# Substitutions in an antibody Fv against a Mur ligase domain-containing protein

The target was a Mur ligase domain-containing protein from Desulfosarcina.

Target sequence: MYLKKYHIHFVGIGGIGMSGIAELLLNLGYRVSGSDVKASDITVNLARLGGIIHIGHRAEQIVDADVVVVSSAIDRQNPEVSAARQAAIPVIPRAEM

Starting Fv, numbered sequentially along each chain: VH: QVQLVQSGAEVKKPGSSVKVSCKASGGTFSNIIISWVRQAPGQGLEWMGWINASDGATNYAQKFQGRVIITADESSNTAYMELNSLKSEDTAVYYCAKYSIDFGRSGSGQIVWFLDIWGQGTMVTVSS VL: DIVLTQTPLSLPVSLGDQASISCRSSQSRLYSNANNNLHWYLQKPGQSPKLLIYKVSNRASGVPDRFSGSGSGTDFTLKISRVEAEDLGVYFCSQVGRNLPTTFGAGTKLELK

Computed backbone of the complex, before any changes:
Amino acid sequence: MYLKKYHIHFVGIGGIGMSGIAELLLNLGYRVSGSDVKASDITVNLARLGGIIHIGHRAEQIVDADVVVVSSAIDRQNPEVSAARQAAIPVIPRAEM
Amino acid sequence: QVQLVQSGAEVKKPGSSVKVSCKASGGTFSNIIISWVRQAPGQGLEWMGWINASDGATNYAQKFQGRVIITADESSNTAYMELNSLKSEDTAVYYCAKYSIDFGRSGSGQIVWFLDIWGQGTMVTVSS
Amino acid sequence: DIVLTQTPLSLPVSLGDQASISCRSSQSRLYSNANNNLHWYLQKPGQSPKLLIYKVSNRASGVPDRFSGSGSGTDFTLKISRVEAEDLGVYFCSQVGRNLPTTFGAGTKLELK
């Protein structure tokens, strides 16, 4: 029987606070995905660790997420946040982590 | 440290509606997820649904779908639970509670959710 | 659709006794890196439920070490090594599922003989 990895999706994953948490979760064996408006050394490193990184914000990026983590800078009309809301996927701030 | 303070007790007639408020104070309010749980006299705890207080996203328990409306006013940090078409079996204490998440700092490396902070409860009595 | 079955439903004790409360979950492990999402609450008379133990075995802040939790898979246990008067009340186990539906056991009333 296939067991699912718990999936955390970060909106704005390349931020220093967000990326630190994402790296910790990757090292603990969680499935991590995230988005950012631009690539950086941070997002490259996260991809190297096995993170699924997207450049740009698109609704389909939250596929199969169990939780969506946002920074305070993320617009309420962000397509990932809107998709999470429609799918009843919990959206929490980084500070809650 | 978030605190949850609920509105006062209510006495209602069958067929009417009740709207209970839950005000969050202290700590960060962005994307706080508030659950509503009820407890009939002498009975256990029954989950009704949750709301993300900042964007209004909801998830309702199937039993209450169509009868419960959970809303939030971000500007006042207040969530509301409205239960319609009241019956005597809706007599209960209604609690709001906040979900918290643990990312495994407690030694297992697991991510879990739990209701940590609870309001004081609101007694709703439905009598003819 | 998680069902939590608590046993016993009533547990009469004398002060100083050891107490043991069981919770069985209908849900098996769903996540390869998640294992134990079972929590315990105590509701004292006239009060709101309060978190006692989260993630099977982790005591909430301020909870004395006479409380311990254990278990894995579908079978979980709460133990009180020496019951004190302040421990009386109703104990609920709880699980939070994907997208946060929350389930409670029916409760175990810890009461004096």
């Amino acid at each position: 029987m296939y067991l699912k990895k718990y999936h955390i999706h970060f909106v704005g994953i390349g931020g220093i606070g967000m990326s630190g948490i994402a790296e910790l979760l990757l090292n603990l064996g969680y499935r991590v995905s995230g988005s950012d408006v631009k690539a950086s050394d941070i997002t490259v490193n996260l991809a190297r660790l096995g993170g699924i990184i997207h450049i740009g914000h698109r609704a389909e990026q939250i596929v199969d997420a169990d939780v969506v983590v946002v920074s305070s800078a993320i617009d309420r009309q962000n397509p990932e946040v809107s998709a999470a809301r429609q799918a009843a996927i919990p959206v929490i701030p980084r500070a809650e982590m | 440290q978030v605190q949850l303070v609920q509105s006062g007790a209510e006495v209602k007639k069958p067929g009417s509606s009740v709207k209970v408020s839950c005000k969050a104070s202290g700590g960060t309010f962005s994307n706080i997820i508030i659950s509503w749980v009820r407890q009939a006299p002498g009975q256990g705890l029954e989950w009704m649904g949750w709301i993300n207080a900042s964007d209004g996203a909801t998830n309702y328990a199937q039993k209450f779908q169509g009868r419960v409306i959970i809303t939030a006013d971000e500007s006042s940090n207040t969530a509301y639970m409205e239960l319609n078409s009241l019956k005597s079996e809706d007599t209960a204490v209604y609690y709001c509670a906040k979900y918290s998440i643990d990312f495994g700092r407690s030694g297992s490396g697991q991510i879990v959710w739990f209701l940590d902070i609870w309001g004081q409860g609101t007694m709703v009595t439905v009598s003819s | 659709d998680i069902v939590l079955t608590q046993t016993p439903l009533s547990l009469p004790v004398s002060l100083g006794d050891q107490a043991s409360i069981s919770c069985r979950s209908s849900q098996s492990r769903l996540y390869s890196n998640a294992n134990n999402n079972l929590h315990w609450y105590l509701q004292k008379p006239g009060q709101s439920p309060k978190l006692l133990i989260y993630k099977v075995s982790n005591r909430a802040s301020g909870v004395p070490d006479r409380f311990s939790g254990s278990g894995s898979g579908t079978d979980f246990t709460l133990k009180i090594s020496r019951v004190e008067a302040e421990d009386l009340g109703v104990y609920f186990c709880s699980q939070v599922g994907r997208n946060l539906p929350t389930t409670f056991g029916a409760g175990t009333k810890l009461e004096l003989k």

All structures and binding effects here were computed, not measured.

## H:Y99R

H:Y99, in CDR-H3, only grazed target E96 (H: and L: mark the antibody's heavy and light chains; unprefixed residues are the target's). As far as predicted binding goes, H:Y99R was highly detrimental. The variant could not be placed reliably on the target.

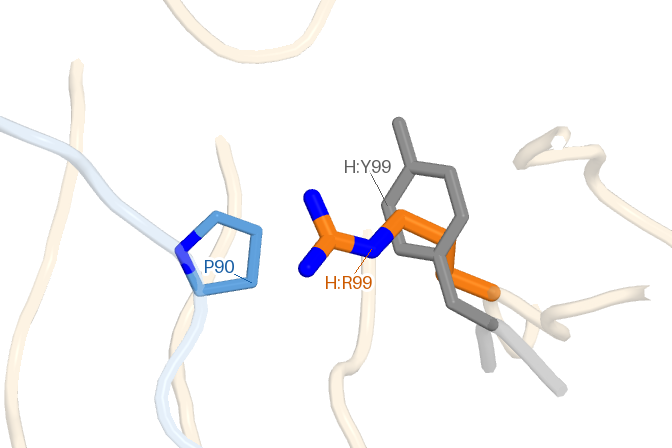
H:Y99R near P90, with the old side chain gray, the new one orange and target residues blue. Each close-up shows one of several predicted models, with close polar atoms joined by dashes; a bond that most other predictions lack is treated as absent in the text.

## H:Y99D

Aspartate replaced the same tyrosine beside E96. Against the running best, still the starting design, this variant lost heavily on predicted affinity. Its placement was also uncertain. Since both charges fared badly, the tyrosine may support the loop's shape.

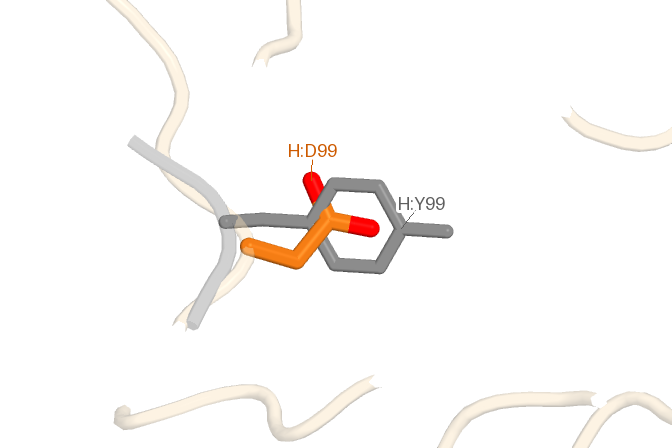
H:Y99D overlaid on the earlier design's pose, with no target residue close enough to draw.

## H:S30N and L:R98I

H:S30, in CDR-H1, had no lasting target contact. L:R98, in CDR-L3, sat near the like-charged K4, formed a salt bridge with D66 and hydrogen-bonded to the D64 and A65 backbone. Predicted affinity fell sharply, and no dependable pose emerged. Isoleucine cannot make those polar bonds, a plausible cause, though neither substitution was tested alone.

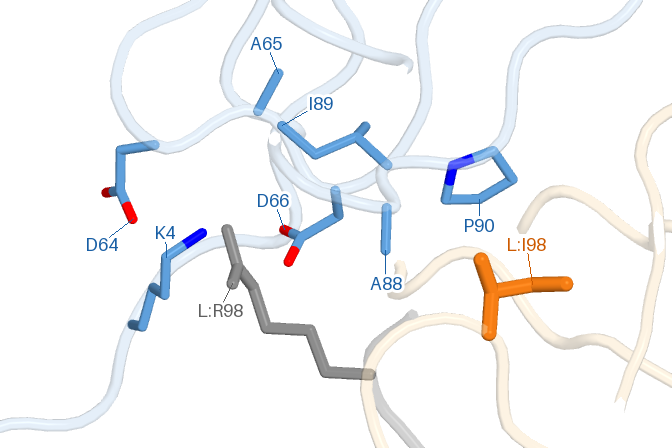
L:R98I overlaid on the earlier design's pose, near K4, D64, A65 and D66.

## H:I33Y and L:N99L

H:I33, in CDR-H1, rested against P90, and L:N99, in CDR-L3, against A88. For predicted binding, the pair was beneficial, and it became the running best.

H:Y33 kept P90 and hydrogen-bonded to the V91 backbone, a bond H:N52 gave up. L:L99 lay against I89. Elsewhere, H:D55 gained contact with R85, and H:K98 lost its salt bridge to E96. Both new side chains plausibly suit this largely nonpolar stretch, but their contributions cannot be separated.

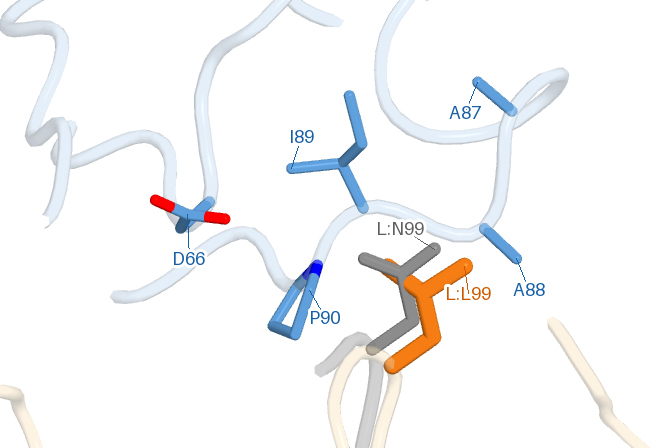
L:N99L with D66, A87, A88, I89 and P90.

## H:D55S

H:D55, in CDR-H2, leaned on the helical R85 and formed a salt bridge with it. Against the running best, the serine variant lost on predicted affinity. Serine still touched R85, so the missing charge pair was the likely cost.

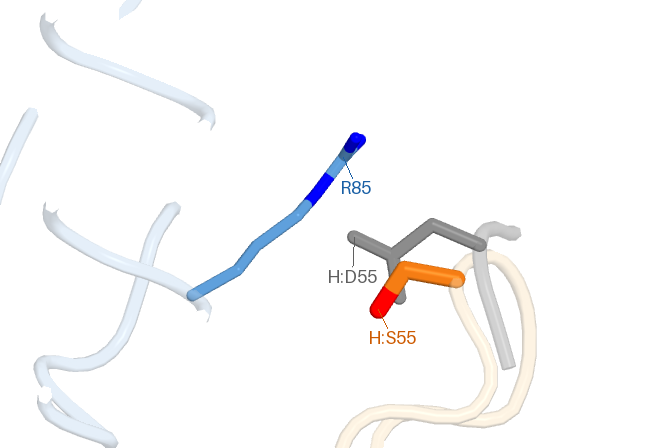
H:D55S beside R85.

## H:R105V

H:R105, in CDR-H3, just brushed L28. With valine, predicted affinity fell. H:V105 found no stable contact, and the loop's other contacts shifted, with H:I101 losing E96 and H:I111 losing M97 while H:F103 gained E96. Valine was perhaps too short to reach the target helix.

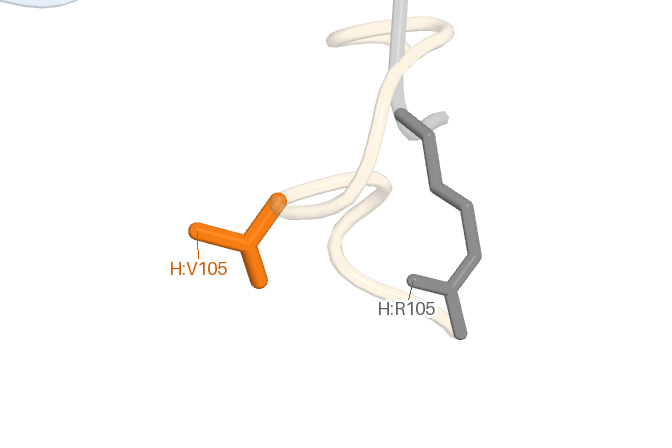
H:R105V with the old binder overlaid on the new pose and no target residue close enough to draw.

## L:N33T

L:N33, in CDR-L1, made no consistent contact with the target. As far as computed binding goes, L:N33T was beneficial, and it was carried forward. Threonine made none either, so the contacts do not explain the gain.

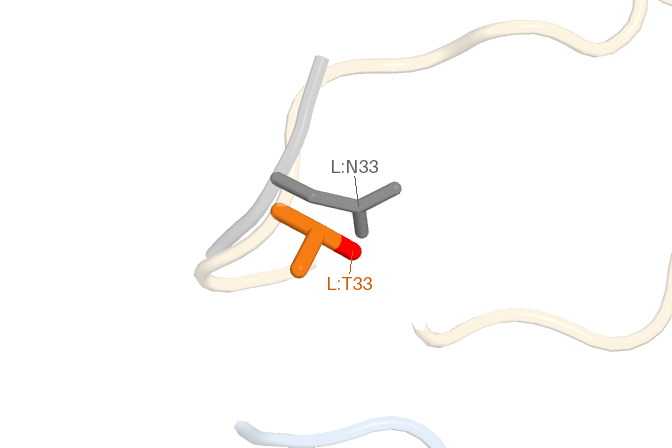
L:N33T, with no target residue close enough to draw.

## H:R105Y

In the running best, H:R105 had no persistent target contact. The tyrosine variant won on predicted affinity and became the new running best.

H:Y105 settled against the helical L24 and L25 and hydrogen-bonded to the M97 backbone. H:F103 also gained I92 and E96, and the H:G109 backbone bonded to Y30. Tyrosine probably offered what arginine and valine did not: a broad ring that reached the leucines, tipped with a hydroxyl for the backbone.

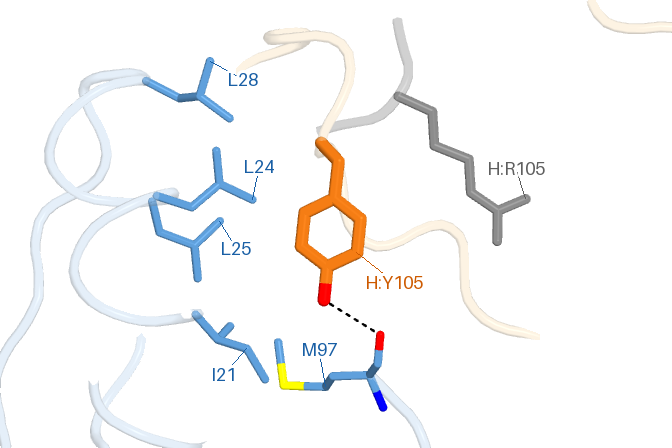
H:R105Y with I21, L24, L25, L28 and M97.

## L:Y31N

L:Y31, in CDR-L1, lay against K4, Y6 and D66 and hydrogen-bonded to D66. For the asparagine variant, predicted affinity fell steeply. L:N31 merely skimmed Y2 and K4, and L:R29 lost target L3. The small amide apparently could not bridge the two target loops as the ring had.

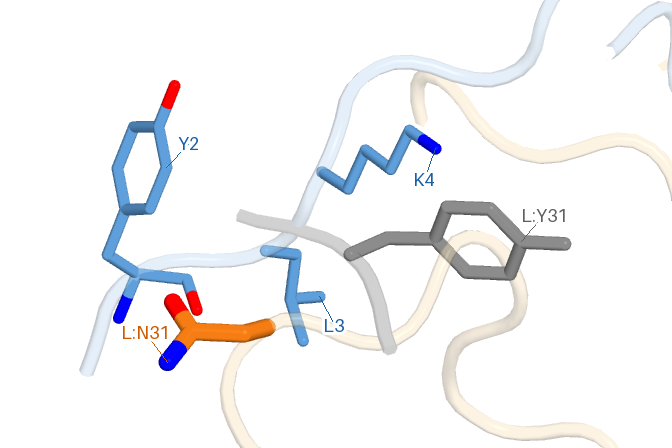
L:Y31N near target Y2, L3 and K4, with the old binder overlaid on the new pose.

## H:F103Y

H:F103, in CDR-H3, nestled against I92, E96 and M97. For predicted binding, H:F103Y was about neutral, and phenylalanine stayed. Tyrosine kept all three contacts and added a hydrogen bond to the E96 backbone. That bond may only have repaid the cost of taking the hydroxyl out of water.

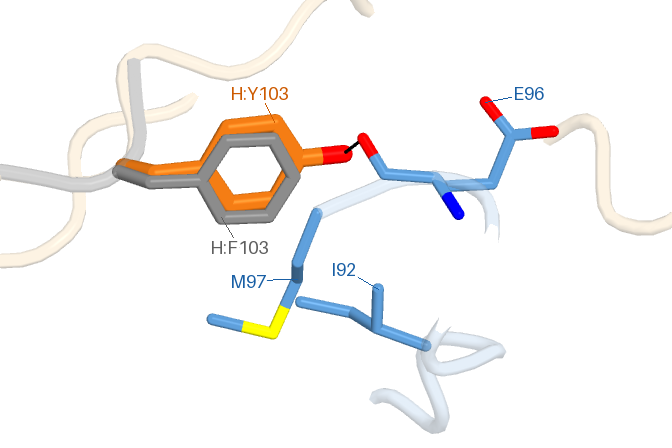
H:F103Y with I92, E96 and M97.

## H:Y33V and L:R29F

H:Y33 covered P90 and bonded to the V91 backbone, while L:R29, in CDR-L1, touched target L3. Against the running best, this variant lost badly on predicted affinity.

H:V33 had no lasting contact, and L:F29 hardly reached target L3. H:N52 resumed the bond to V91, but P90 had lost the ring's cover. Either substitution, or both, could have been responsible.

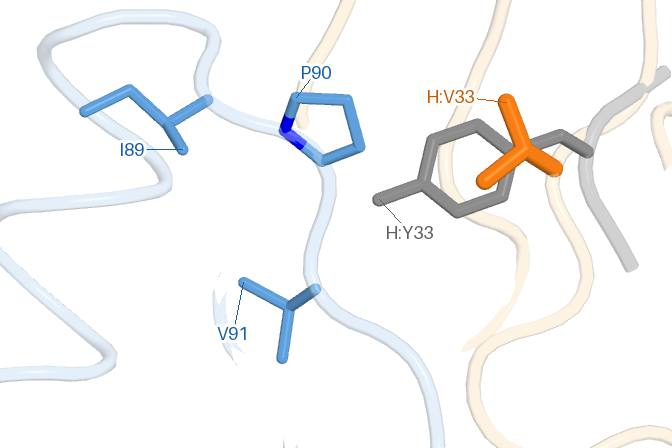
H:Y33V with I89, P90 and V91.

## H:N59R

H:N59, in CDR-H2, sat against A88. With arginine, predicted affinity stayed roughly level, and the substitution was not kept. H:R59 met A88 only faintly, suggesting that this contact contributed little.

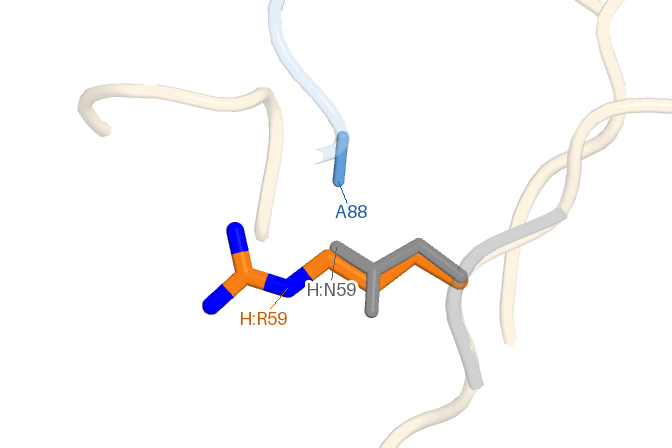
H:N59R beside A88.

## L:R98Q

L:R98 still paired with D66 and bonded to the A65 backbone, close to K4. As far as predicted binding goes, L:R98Q was strongly detrimental.

Glutamine hydrogen-bonded to D66, but the salt bridge and the A65 bond were gone, and H:I101 lost I92. Arginine's charge and reach seemingly outweighed any repulsion from K4, which also fits the earlier variant containing L:R98I.

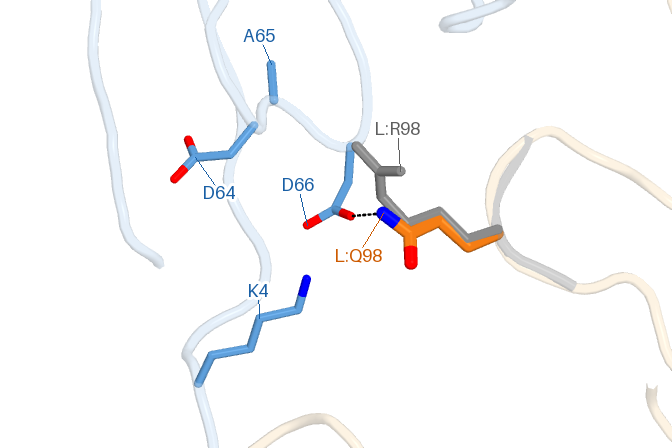
L:R98Q with K4, D64, A65 and D66.

## H:G104H and H:G107T

In CDR-H3, the H:G104 backbone hydrogen-bonded to Y30, and H:G107 lightly touched L28. Against the running best, the double variant lost by a wide margin on predicted affinity.

Neither new residue held a target contact. H:F103 traded I92 and E96 for L25, which H:Y105 lost. Glycine permits backbone angles that other residues resist, so one or both substitutions may have distorted the loop.

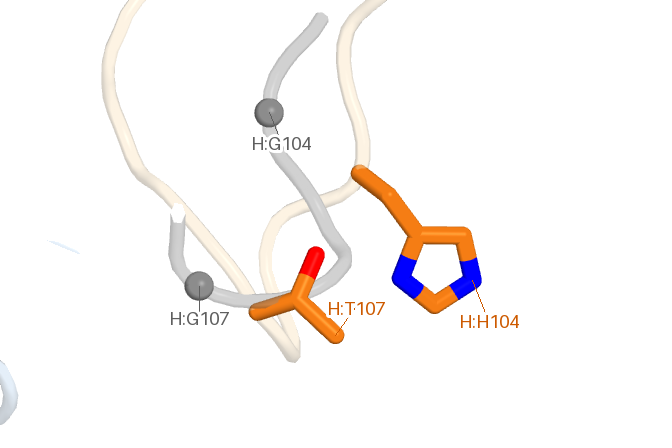
H:G104H and H:G107T with the old binder overlaid on the new pose and no target residue close enough to draw.

## H:D55N

H:D55 held its salt bridge with R85. For the asparagine variant, predicted affinity fell sharply. H:N55 touched R85 and bonded to it through its own backbone, while H:S54 lost its backbone bond to R76. Like serine, asparagine lacks the negative charge, which probably explains why both were worse.

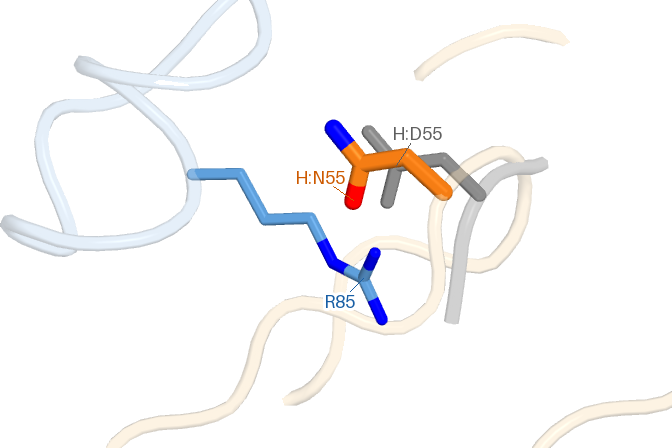
H:D55N beside R85.

## What the predictions favor for this target

The overall best design carried H:I33Y, H:R105Y, L:N33T and L:N99L. It was predicted to bind far better than the start, with a confidently modelled interface.

Final Fv: VH: QVQLVQSGAEVKKPGSSVKVSCKASGGTFSNIYISWVRQAPGQGLEWMGWINASDGATNYAQKFQGRVIITADESSNTAYMELNSLKSEDTAVYYCAKYSIDFGYSGSGQIVWFLDIWGQGTMVTVSS VL: DIVLTQTPLSLPVSLGDQASISCRSSQSRLYSTANNNLHWYLQKPGQSPKLLIYKVSNRASGVPDRFSGSGSGTDFTLKISRVEAEDLGVYFCSQVGRLLPTTFGAGTKLELK

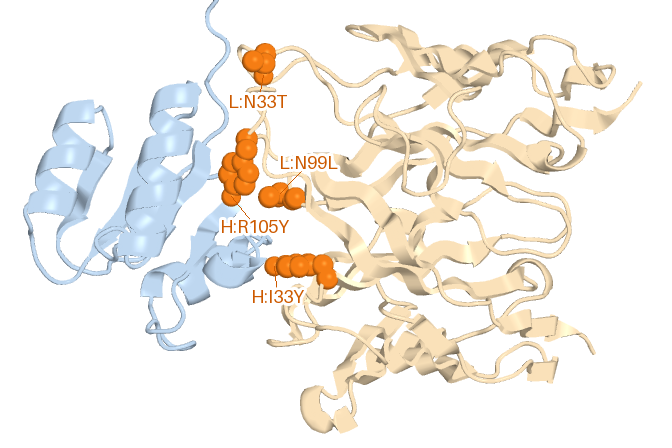
The final complex, with the target pale blue, the binder pale orange and side chains that differ from the start as orange spheres.

The predictions favor aromatic rings on the target's nonpolar patches: tyrosine at H:105 for L24 and L25, phenylalanine or tyrosine at H:103 for I92 and M97, and tyrosine at L:31 across K4, Y6 and D66. Tyrosine at H:33 and leucine at L:99, favored as a pair, cover I89 to V91. H:I101, H:I111, H:W113 and L:L100 add nonpolar contacts, though they were never varied.

Two charge pairs appear important: aspartate at H:55 with R85, and arginine at L:98 with D66. Threonine is favored at L:33 for no visible reason, while H:59 accepts asparagine or arginine.

The predictions argue against neutralizing either charge pair, shrinking the contacting tyrosines, putting a charge at H:99, or replacing the glycines at H:104 and H:107 together.